# Reading a nanobody interface on a helix-hairpin-helix protein

The starting design is a 120-residue nanobody set against a mostly helical surface of its target, a helix-hairpin-helix domain-containing protein from Actinomycetota. All structures and binding changes here come from a prediction model, not from measurements.

Target sequence: MKKPKKSNQDLDISQAELDRYESLDREWREYGISAPARRALVDAKLYKVSDLRKISQSDLEDLHGMGKSAVARLKVLMNAKKIKFLP

Starting nanobody: QVQLQESGGGLVQPGGSLRLSCAASGLTFSGVVASWYRQAPGKERELVATTFGPGGITQYADSVKGRFTISRDNAKNTVSLQMNSLKPEDTAVYYCNLKRDYYAGSDEYWGQGTQVTVSS

Computed backbone of the complex, before any changes:
């Protein structure tokens, strides 16, 4: 009747860390950027599409969790907003 | 619980038009990437069109650019694919795909598929 074995199987990431990322990644979430890519962007202090002016394409591609499909989507989004990477 | 209902497939002559629709329930569209895929007999499933973001940014396979238009209606939770100037090579089963990523996982949903046949 007891359920002492409830939910020891928490996420690999704490609730406090989830709350932090979710407080910072709203613009990325609205554009459907993948969770690994959103974490990478937030860790690099990039919170808005316009912040991509602050990083080169090669440095973005080297971020942990930044896959090819995420880069391609970010580039489509940047083109729509006329934003360019740092040279 | 998310449910997808696809409609709009059928038989059409070359040069004709069809409009596919995918109605979703149990899901808000914020952060959802919506796509149409197709699979012809003996071929791998291929991406046809994608829409994402608040402004409805779109991407298309080269083979359908200028002929197909993906759109979404966030009030109705519906994704549509308008297919004009249809060719026999567009014959395939078309699948609606919705995806949303969370930090602790992702949700991906597929429709059952709707047959489009372009033949004289």
């Amino acid at each position: 009747m007891k359920k002492p074995k409830k939910s020891n199987q928490d996420l690999d990431i704490s609730q406090a860390e989830l709350d932090r990322y979710e407080s910072l990644d709203r613009e990325w979430r609205e554009y459907g950027i993948s969770a690994p890519a959103r974490r990478a962007l937030v860790d690099a202090k990039l919170y808005k599409v316009s912040d991509l002016r602050k990083i080169s394409q090669s440095d973005l591609e080297d971020l942990h969790g930044m896959g090819k499909s995420a880069v391609a989507r970010l580039k489509v989004l940047m083109n729509a907003k006329k934003i360019k990477f740092l040279p | 619980q998310v449910q997808l209902q696809e409609s709009g497939g059928g038989l059409v002559q070359p040069g004709g038009s069809l409009r596919l629709s995918c109605a979703a329930s149990g899901l808000t569209f914020s952060g959802v990437v919506a796509s149409w895929y197709r699979q012809a007999p003996g071929k791998e499933r291929e991406l046809v069109a994608t829409t994402f973001g608040p402004g409805g940014i779109t991407q298309y396979a080269d083979s359908v650019k200028g002929r197909f238009t993906i759109s979404r209606d966030n009030a109705k939770n519906t994704v549509s694919l308008q297919m004009n100037s249809l060719k026999p090579e567009d014959t395939a089963v078309y699948y609606c795909n919705l995806k949303r990523d969370y930090y602790a996982g992702s949700d991906e949903y597929w429709g059952q598929g709707t047959q489009v046949t372009v033949s004289s």

Numbering runs sequentially along each chain, without an antibody scheme. Target residues are always labelled as such, and all others belong to the binder.

In CDR1, V33 rests on target G32 and R73. In CDR2, F52, P54, I57 and Q59 together cover target E30, Y31, R73, V76, L77 and A80. In CDR3, D101 lies by target S34 and A35, its backbone hydrogen-bonded to target R38, while Y103 lies among target L18, Y21, E22, D25, A35, R38 and R39.

## 1. G31E, G53R, Y103L

What is the verdict on this mutant: tighter, looser or the same predicted binding as the start?

Result: Much looser. Both glycines, which only graze the region around target E30, become long charged residues, and leucine cannot repeat the hydrogen bond from Y103 to target D25. No reliable pose emerges, so the cause remains open.

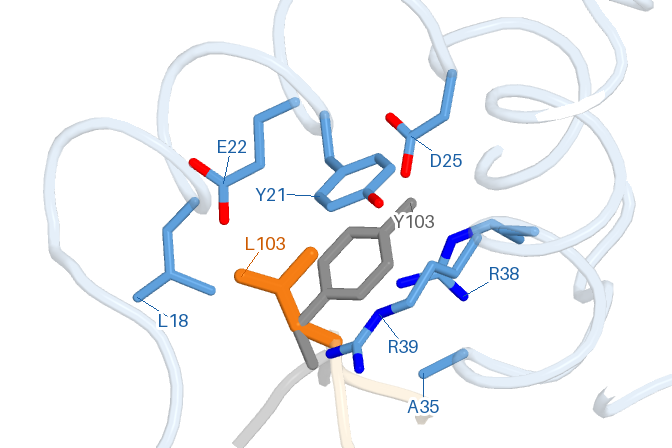
Y103L overlaid on the earlier pose near target L18, E22 and D25, with the old side chain gray, the new one orange and target residues blue. Dashes in these pictures mark polar contacts in a single prediction; the text follows the consensus of the predictions, so the two can differ.

## 2. P54V, Y103F, A104S

As a quick check, are these mutations a predicted gain, loss or wash?

Result: A large loss, with no dependable pose. Valine replaces the rigid proline lying on target E30 and Y31, and phenylalanine lacks the hydroxyl of Y103. Either could matter, while A104 has no steady contact to lose.

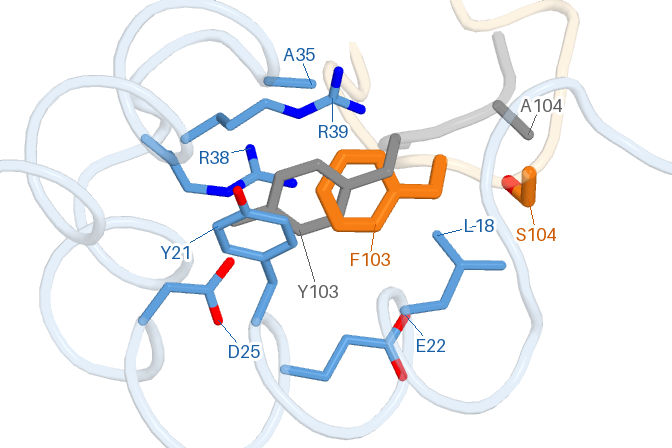
Y103F and A104S overlaid on the earlier pose near target Y21, E22 and D25.

## 3. G55D, I57V, Y103R

Would this combination be a step backward in predicted binding?

Result: No, a large step forward, and this becomes the best design so far. R103 gives up the tyrosine's hydrogen bond to target D25 but forms salt bridges with target D19 and E22, still lying against target L18. Where glycine had no steady contact, D55 hydrogen-bonds to target Y31 and pairs with target K81.

The smaller V57 keeps only target A80, while F52 spreads onto target Y31 and L77. The backbone bond to target R38 passes from D101 to Y102. Matching charges at both ends of the site probably helps, though no mutation is tested alone.

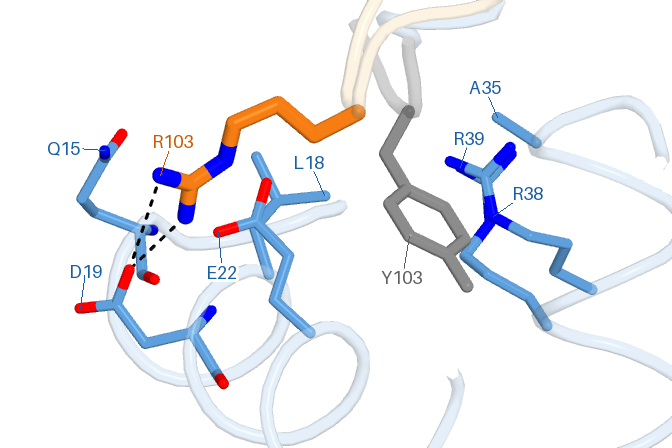
Y103R with target L18, D19 and E22.

## 4. G31Q, F52G, G53L

Do these mutations compromise predicted binding relative to the best design so far?

Result: Yes, severely, and the model cannot place the binder with confidence. F52G removes the ring covering target Y31, R73, V76 and L77, a plausible cost. Glutamine and leucine also add bulk where glycines sit close to target E30.

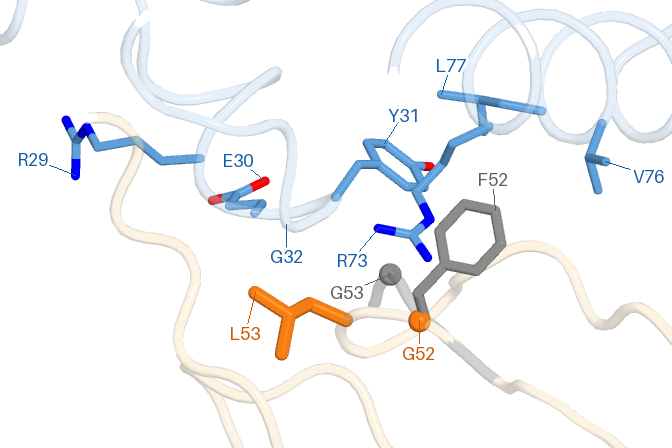
F52G and G53L overlaid on the earlier pose near target Y31, R73, V76 and L77.

## 5. S30T, G31F, D101Y

Would this mutant be expected to bind any differently from the best design so far?

Result: Yes, more strongly, so it takes over. F31 lays a ring against target R26, R29 and E30, whose long side chains offer surface that glycine hardly reached. Y101 trades the aspartate's contact with target S34 for target G32 and I33. It hydrogen-bonds to the backbone of target G32, and its own backbone bonds to target R29. T30, like the serine, has no steady contact.

The pose also shifts. G53 gains a backbone-to-backbone hydrogen bond with target E30, V57 reaches target L77, and the R103 backbone bonds to target R38, while V33 loses its packing. The gain may owe as much to this reseating as to either ring.

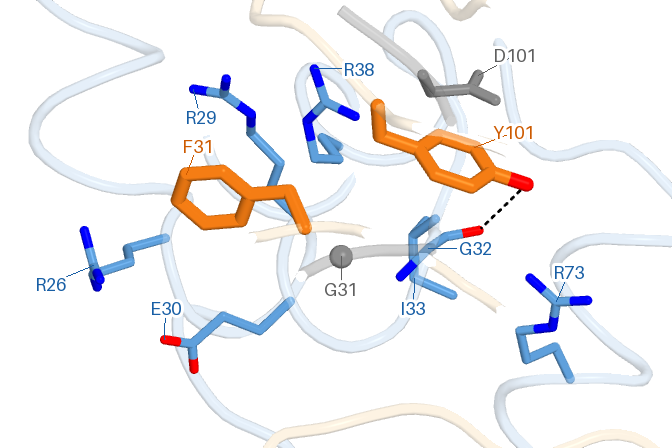
D101Y and G31F with target R26, R29, E30, G32 and I33.

## 6. V57I, R103Y, A104S

Is the predicted verdict here tighter, looser or the same?

Result: Looser. Y103 still rests on target L18 and E22, but the arginine's salt bridges to target D19 and E22 and hydrogen bond to target Q15 are gone, which likely explains part of the drop. I57 loses target L77, and the Y101 backbone lets go of target R29. S104 stays as marginal as alanine.

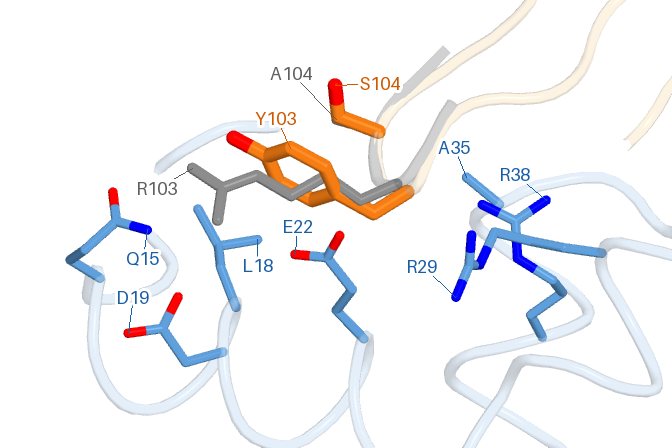
R103Y and A104S with target Q15, L18, D19 and E22.

## 7. F31Y, D55W, Y101L

Does the model call this set a gain, a loss or a wash?

Result: A large loss, without a trustworthy pose. Tryptophan cannot replace the charge pairing of D55 with target K81, and leucine lacks the ring and hydroxyl that Y101 brings to target G32. The modest F31Y cannot be judged in such company.

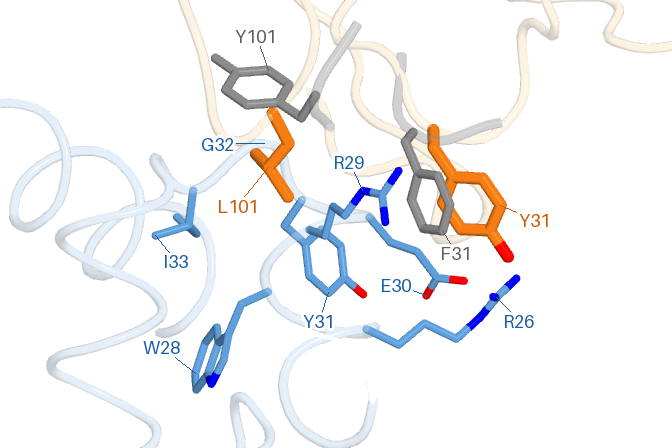
F31Y and Y101L overlaid on the earlier pose near target R26, R29, E30 and G32.

## 8. V57W, T58V, Y102W

Would these mutations set predicted binding back?

Result: Yes, it worsens greatly, and no clear pose is found. V57 fits against target L77 and A80, where tryptophan may be too large. T58 only brushes target V76, and Y102 bonds to target R38 through its backbone, so their contacts explain little.

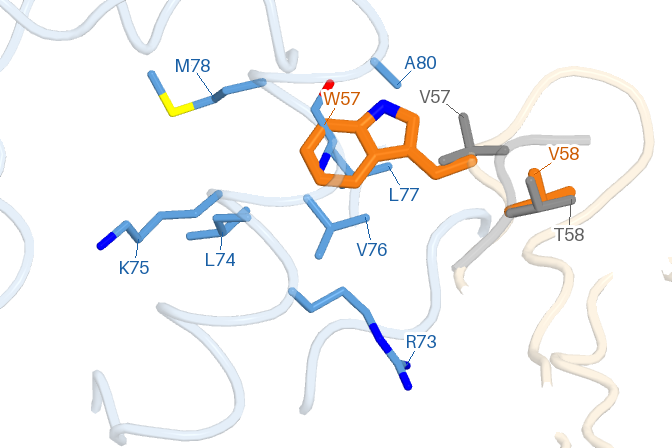
V57W and T58V overlaid on the earlier pose near target V76, L77 and A80.

## 9. G53N, P54A, Y101F

Does this mutant compromise predicted binding?

Result: Yes, it falls below the best design so far. F101 keeps the packing on target G32 and I33 but, lacking a hydroxyl, loses the hydrogen bond to the target G32 backbone. A54 retains target Y31 but not target E30. N53 hydrogen-bonds to target E30, though no longer backbone to backbone. These small changes may add up.

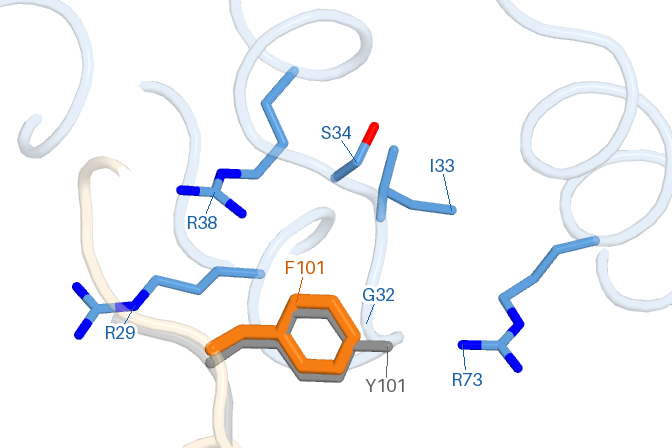
Y101F with target R29, G32 and I33.

## 10. F31I, Y101R, R103F

Should we expect any difference in binding from these mutations?

Result: Yes, much weaker predicted binding. I31 makes no steady contact where phenylalanine covered target R26, R29 and E30. R101 still bonds to target G32 but loses the backbone bond to target R29, and G53 loses its own to target E30. F103 spreads onto target Y21 and D25 yet forms no salt bridges, suggesting that packing is a poor substitute for charge here.

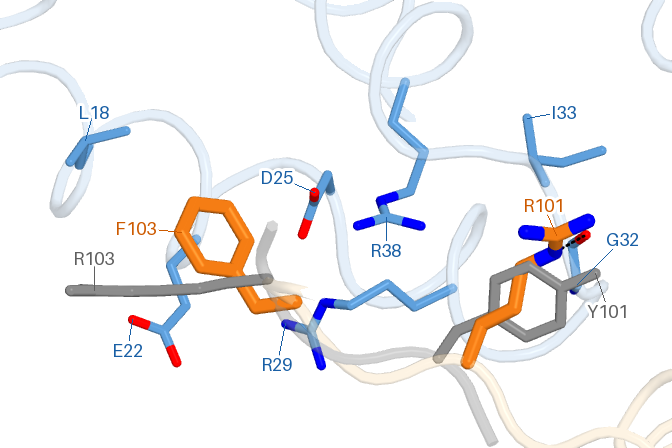
R103F and Y101R with target L18, E22, D25 and G32.

## 11. F31W, T50L, A104V

How does the prediction come out: tighter, looser or the same?

Result: Much looser. W31 keeps target R29 and E30 but misses target R26, and position 50 has no steady contact before or after. V104 newly reaches target D10, and Y101 reaches target S34. However, V57 leaves target L77, and the backbone bonds from G53 to target E30 and Y101 to target R29 disappear. New contacts apparently cannot offset a disturbed centre.

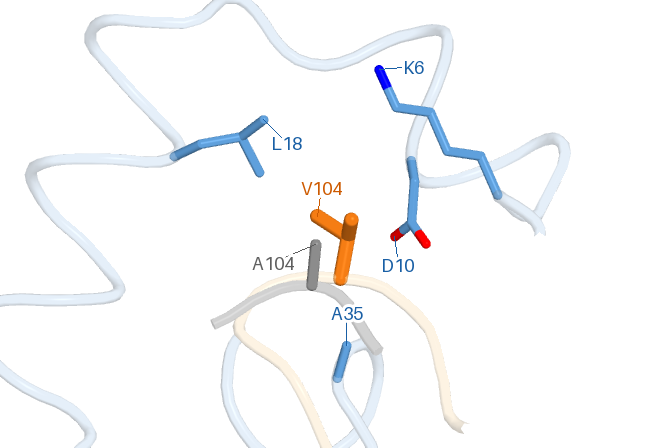
A104V with target K6, D10, L18 and A35.

## 12. F31L, D55I, Y101W

Is this trio a predicted gain, loss or wash?

Result: A large loss, and the pose is uncertain. Leucine removes the flat ring from beside target R26 and R29, isoleucine cannot pair with target K81, and tryptophan changes the shape facing target G32. Any of these could be responsible.

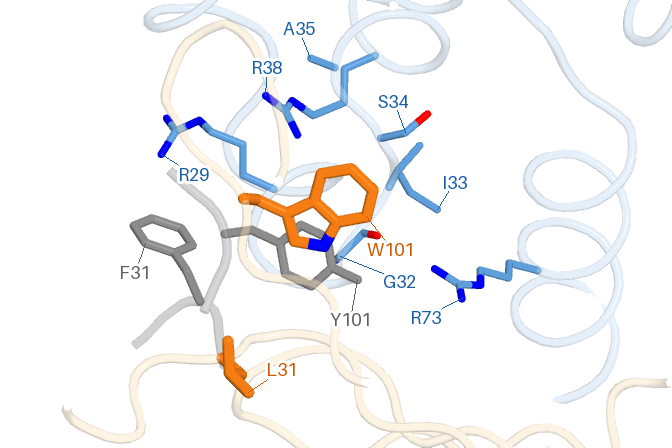
Y101W and F31L with target R29, G32 and I33.

## 13. F52P, G53W, Y101Q

Would the model count this mutant as a step backward?

Result: Yes, a long one, with no settled pose. The mutations strip the rings from F52, which lies on target Y31, and Y101, which lies on target G32 and I33. Proline and tryptophan may also distort the stretch of CDR2 that bonds to target E30.

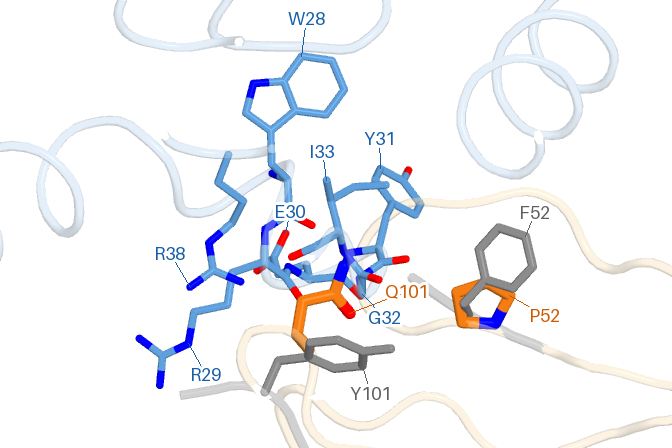
Y101Q and F52P overlaid on the earlier pose near target Y31, G32 and I33.

## 14. V33T, P54I, Y102W

Is predicted binding compromised by these mutations?

Result: Yes, heavily, leaving no reliable pose to inspect. V33 is by now only marginally in contact, and the Y102 bond to target R38 uses its backbone. Isoleucine may disrupt the way P54 sits on target E30 and Y31, but the recurring Y102W is also a suspect.

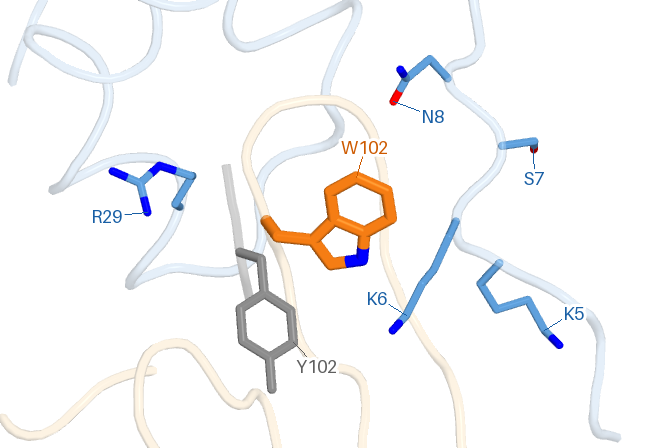
Y102W with target K5, K6, S7, N8 and R29.

## 15. K99V, A104S, D107V

Would this mutant's predicted binding differ from that of the best design so far?

Result: Yes, it is stronger, and all three mutations carry forward. The contacts do not explain why. Positions 99 and 107 have no steady target contact before or after, and S104, like alanine, just skims target A35 and R38. The valines might favor a useful CDR3 shape, but that is conjecture.

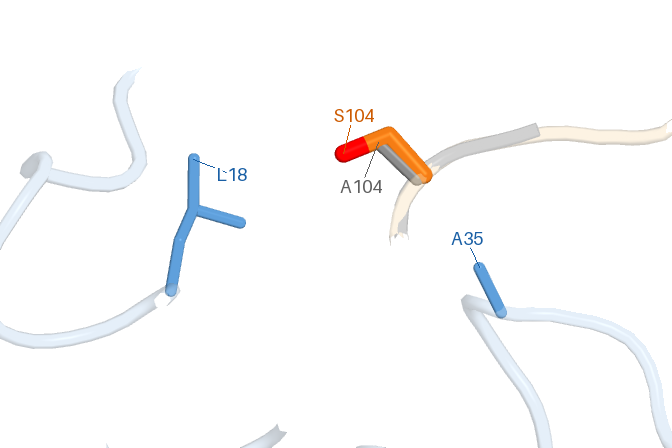
A104S with target L18 and A35.

## 16. V33P, G53S, S104M

What verdict does the model give: tighter, looser or the same?

Result: Much looser, with no credible pose. Even serine may disturb the close backbone approach of G53 to target E30. Proline could also distort CDR1, and methionine adds bulk beside target A35 and R38.

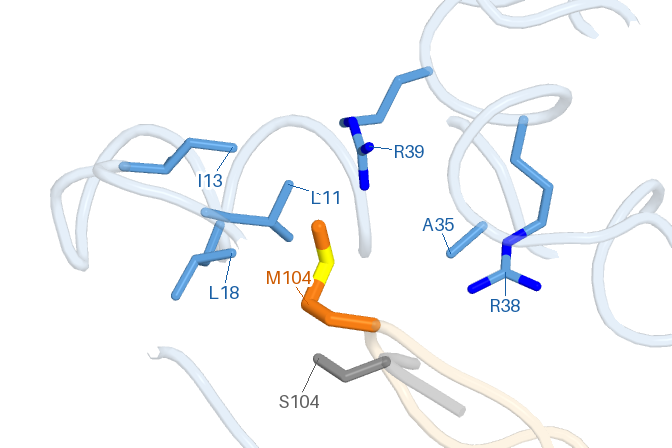
S104M with target L18, A35, R38 and R39.

## 17. G53L, D55V, R103E

Do these mutations add up to a predicted gain, loss or wash?

Result: A large loss, and the binder's placement is unresolved. Glutamate would put negative charge where R103 pairs with target D19 and E22, so repulsion is likely. Valine also removes the charge facing target K81, and leucine may crowd target E30.

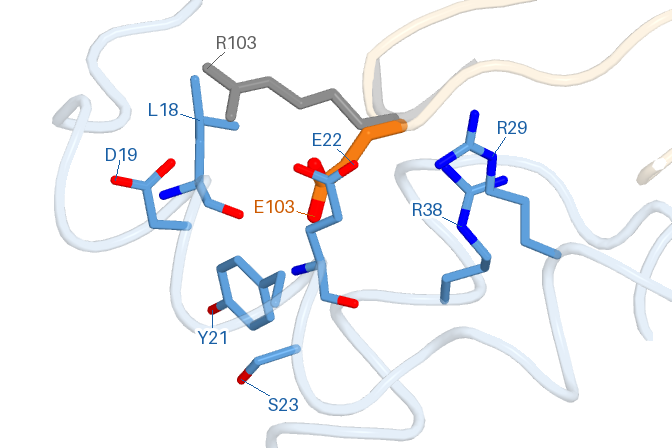
R103E overlaid on the earlier pose near target L18, D19 and E22.

## 18. G53R, T58I, R103Y

Is this mutant a step backward in the predictions?

Result: Yes, binding is predicted to worsen sharply. R53 gains a salt bridge with target E30 but loses the glycine's backbone bond. Y103 adds packing on target Y21 but forfeits the salt bridges to target D19 and E22. I58 has no steady contact, F52 leaves target V76, and the Y101 backbone releases target R29. An attractive new charge pair does not guarantee a better interface.

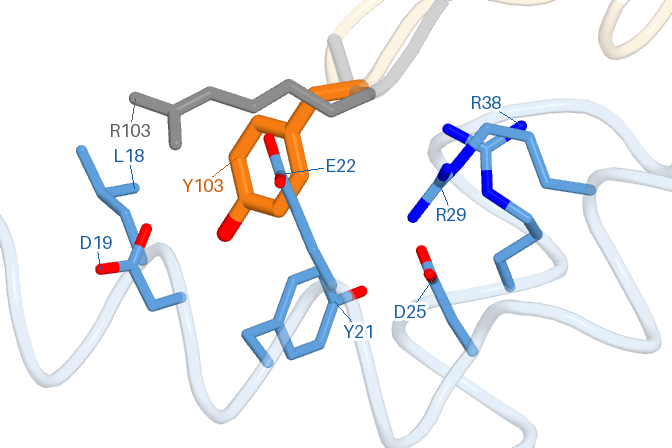
R103Y with target L18, D19, Y21 and E22.

## What this target wants from a binder

The best design overall is mutant 15, which has a confidently modelled interface and is predicted to bind far better than the start. It carries S30T, G31F, G55D, I57V, K99V, D101Y, Y103R, A104S and D107V.

Final nanobody: QVQLQESGGGLVQPGGSLRLSCAASGLTFTFVVASWYRQAPGKERELVATTFGPDGVTQYADSVKGRFTISRDNAKNTVSLQMNSLKPEDTAVYYCNLVRYYRSGSVEYWGQGTQVTVSS

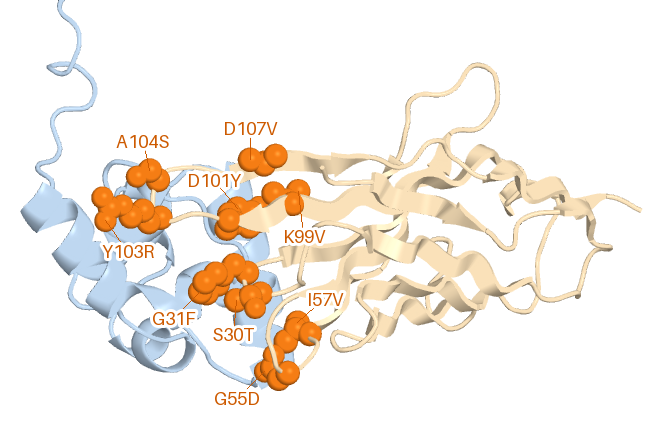
The final complex, with the target pale blue, the binder pale orange and side chains that differ from the start as orange spheres.

Because mutations always come in groups, each positional preference is an inference. The predictions favor complementary charges at the ends of the site: arginine at 103 for target D19 and E22, and aspartate at 55 for target K81 and a hydrogen bond to target Y31.

Between them, the predictions favor aromatic rings: F31 on target R26, R29 and E30, F52 on target Y31, R73, V76 and L77, and Y101 at the target G32–I33 loop. CDR2 does best with glycine at 53, proline at 54 and a compact valine against target L77 and A80, with Q59 resting on target V76. Backbone hydrogen bonds to target R29, E30 and R38 accompany the best pose.

The predictions argue against any of the side chains tried at 53, against removing the charges at 55 and 103, and against swapping the rings at 31, 52 and 101. They also discourage bulk at 57, 102 and 104, even where it offers a new contact.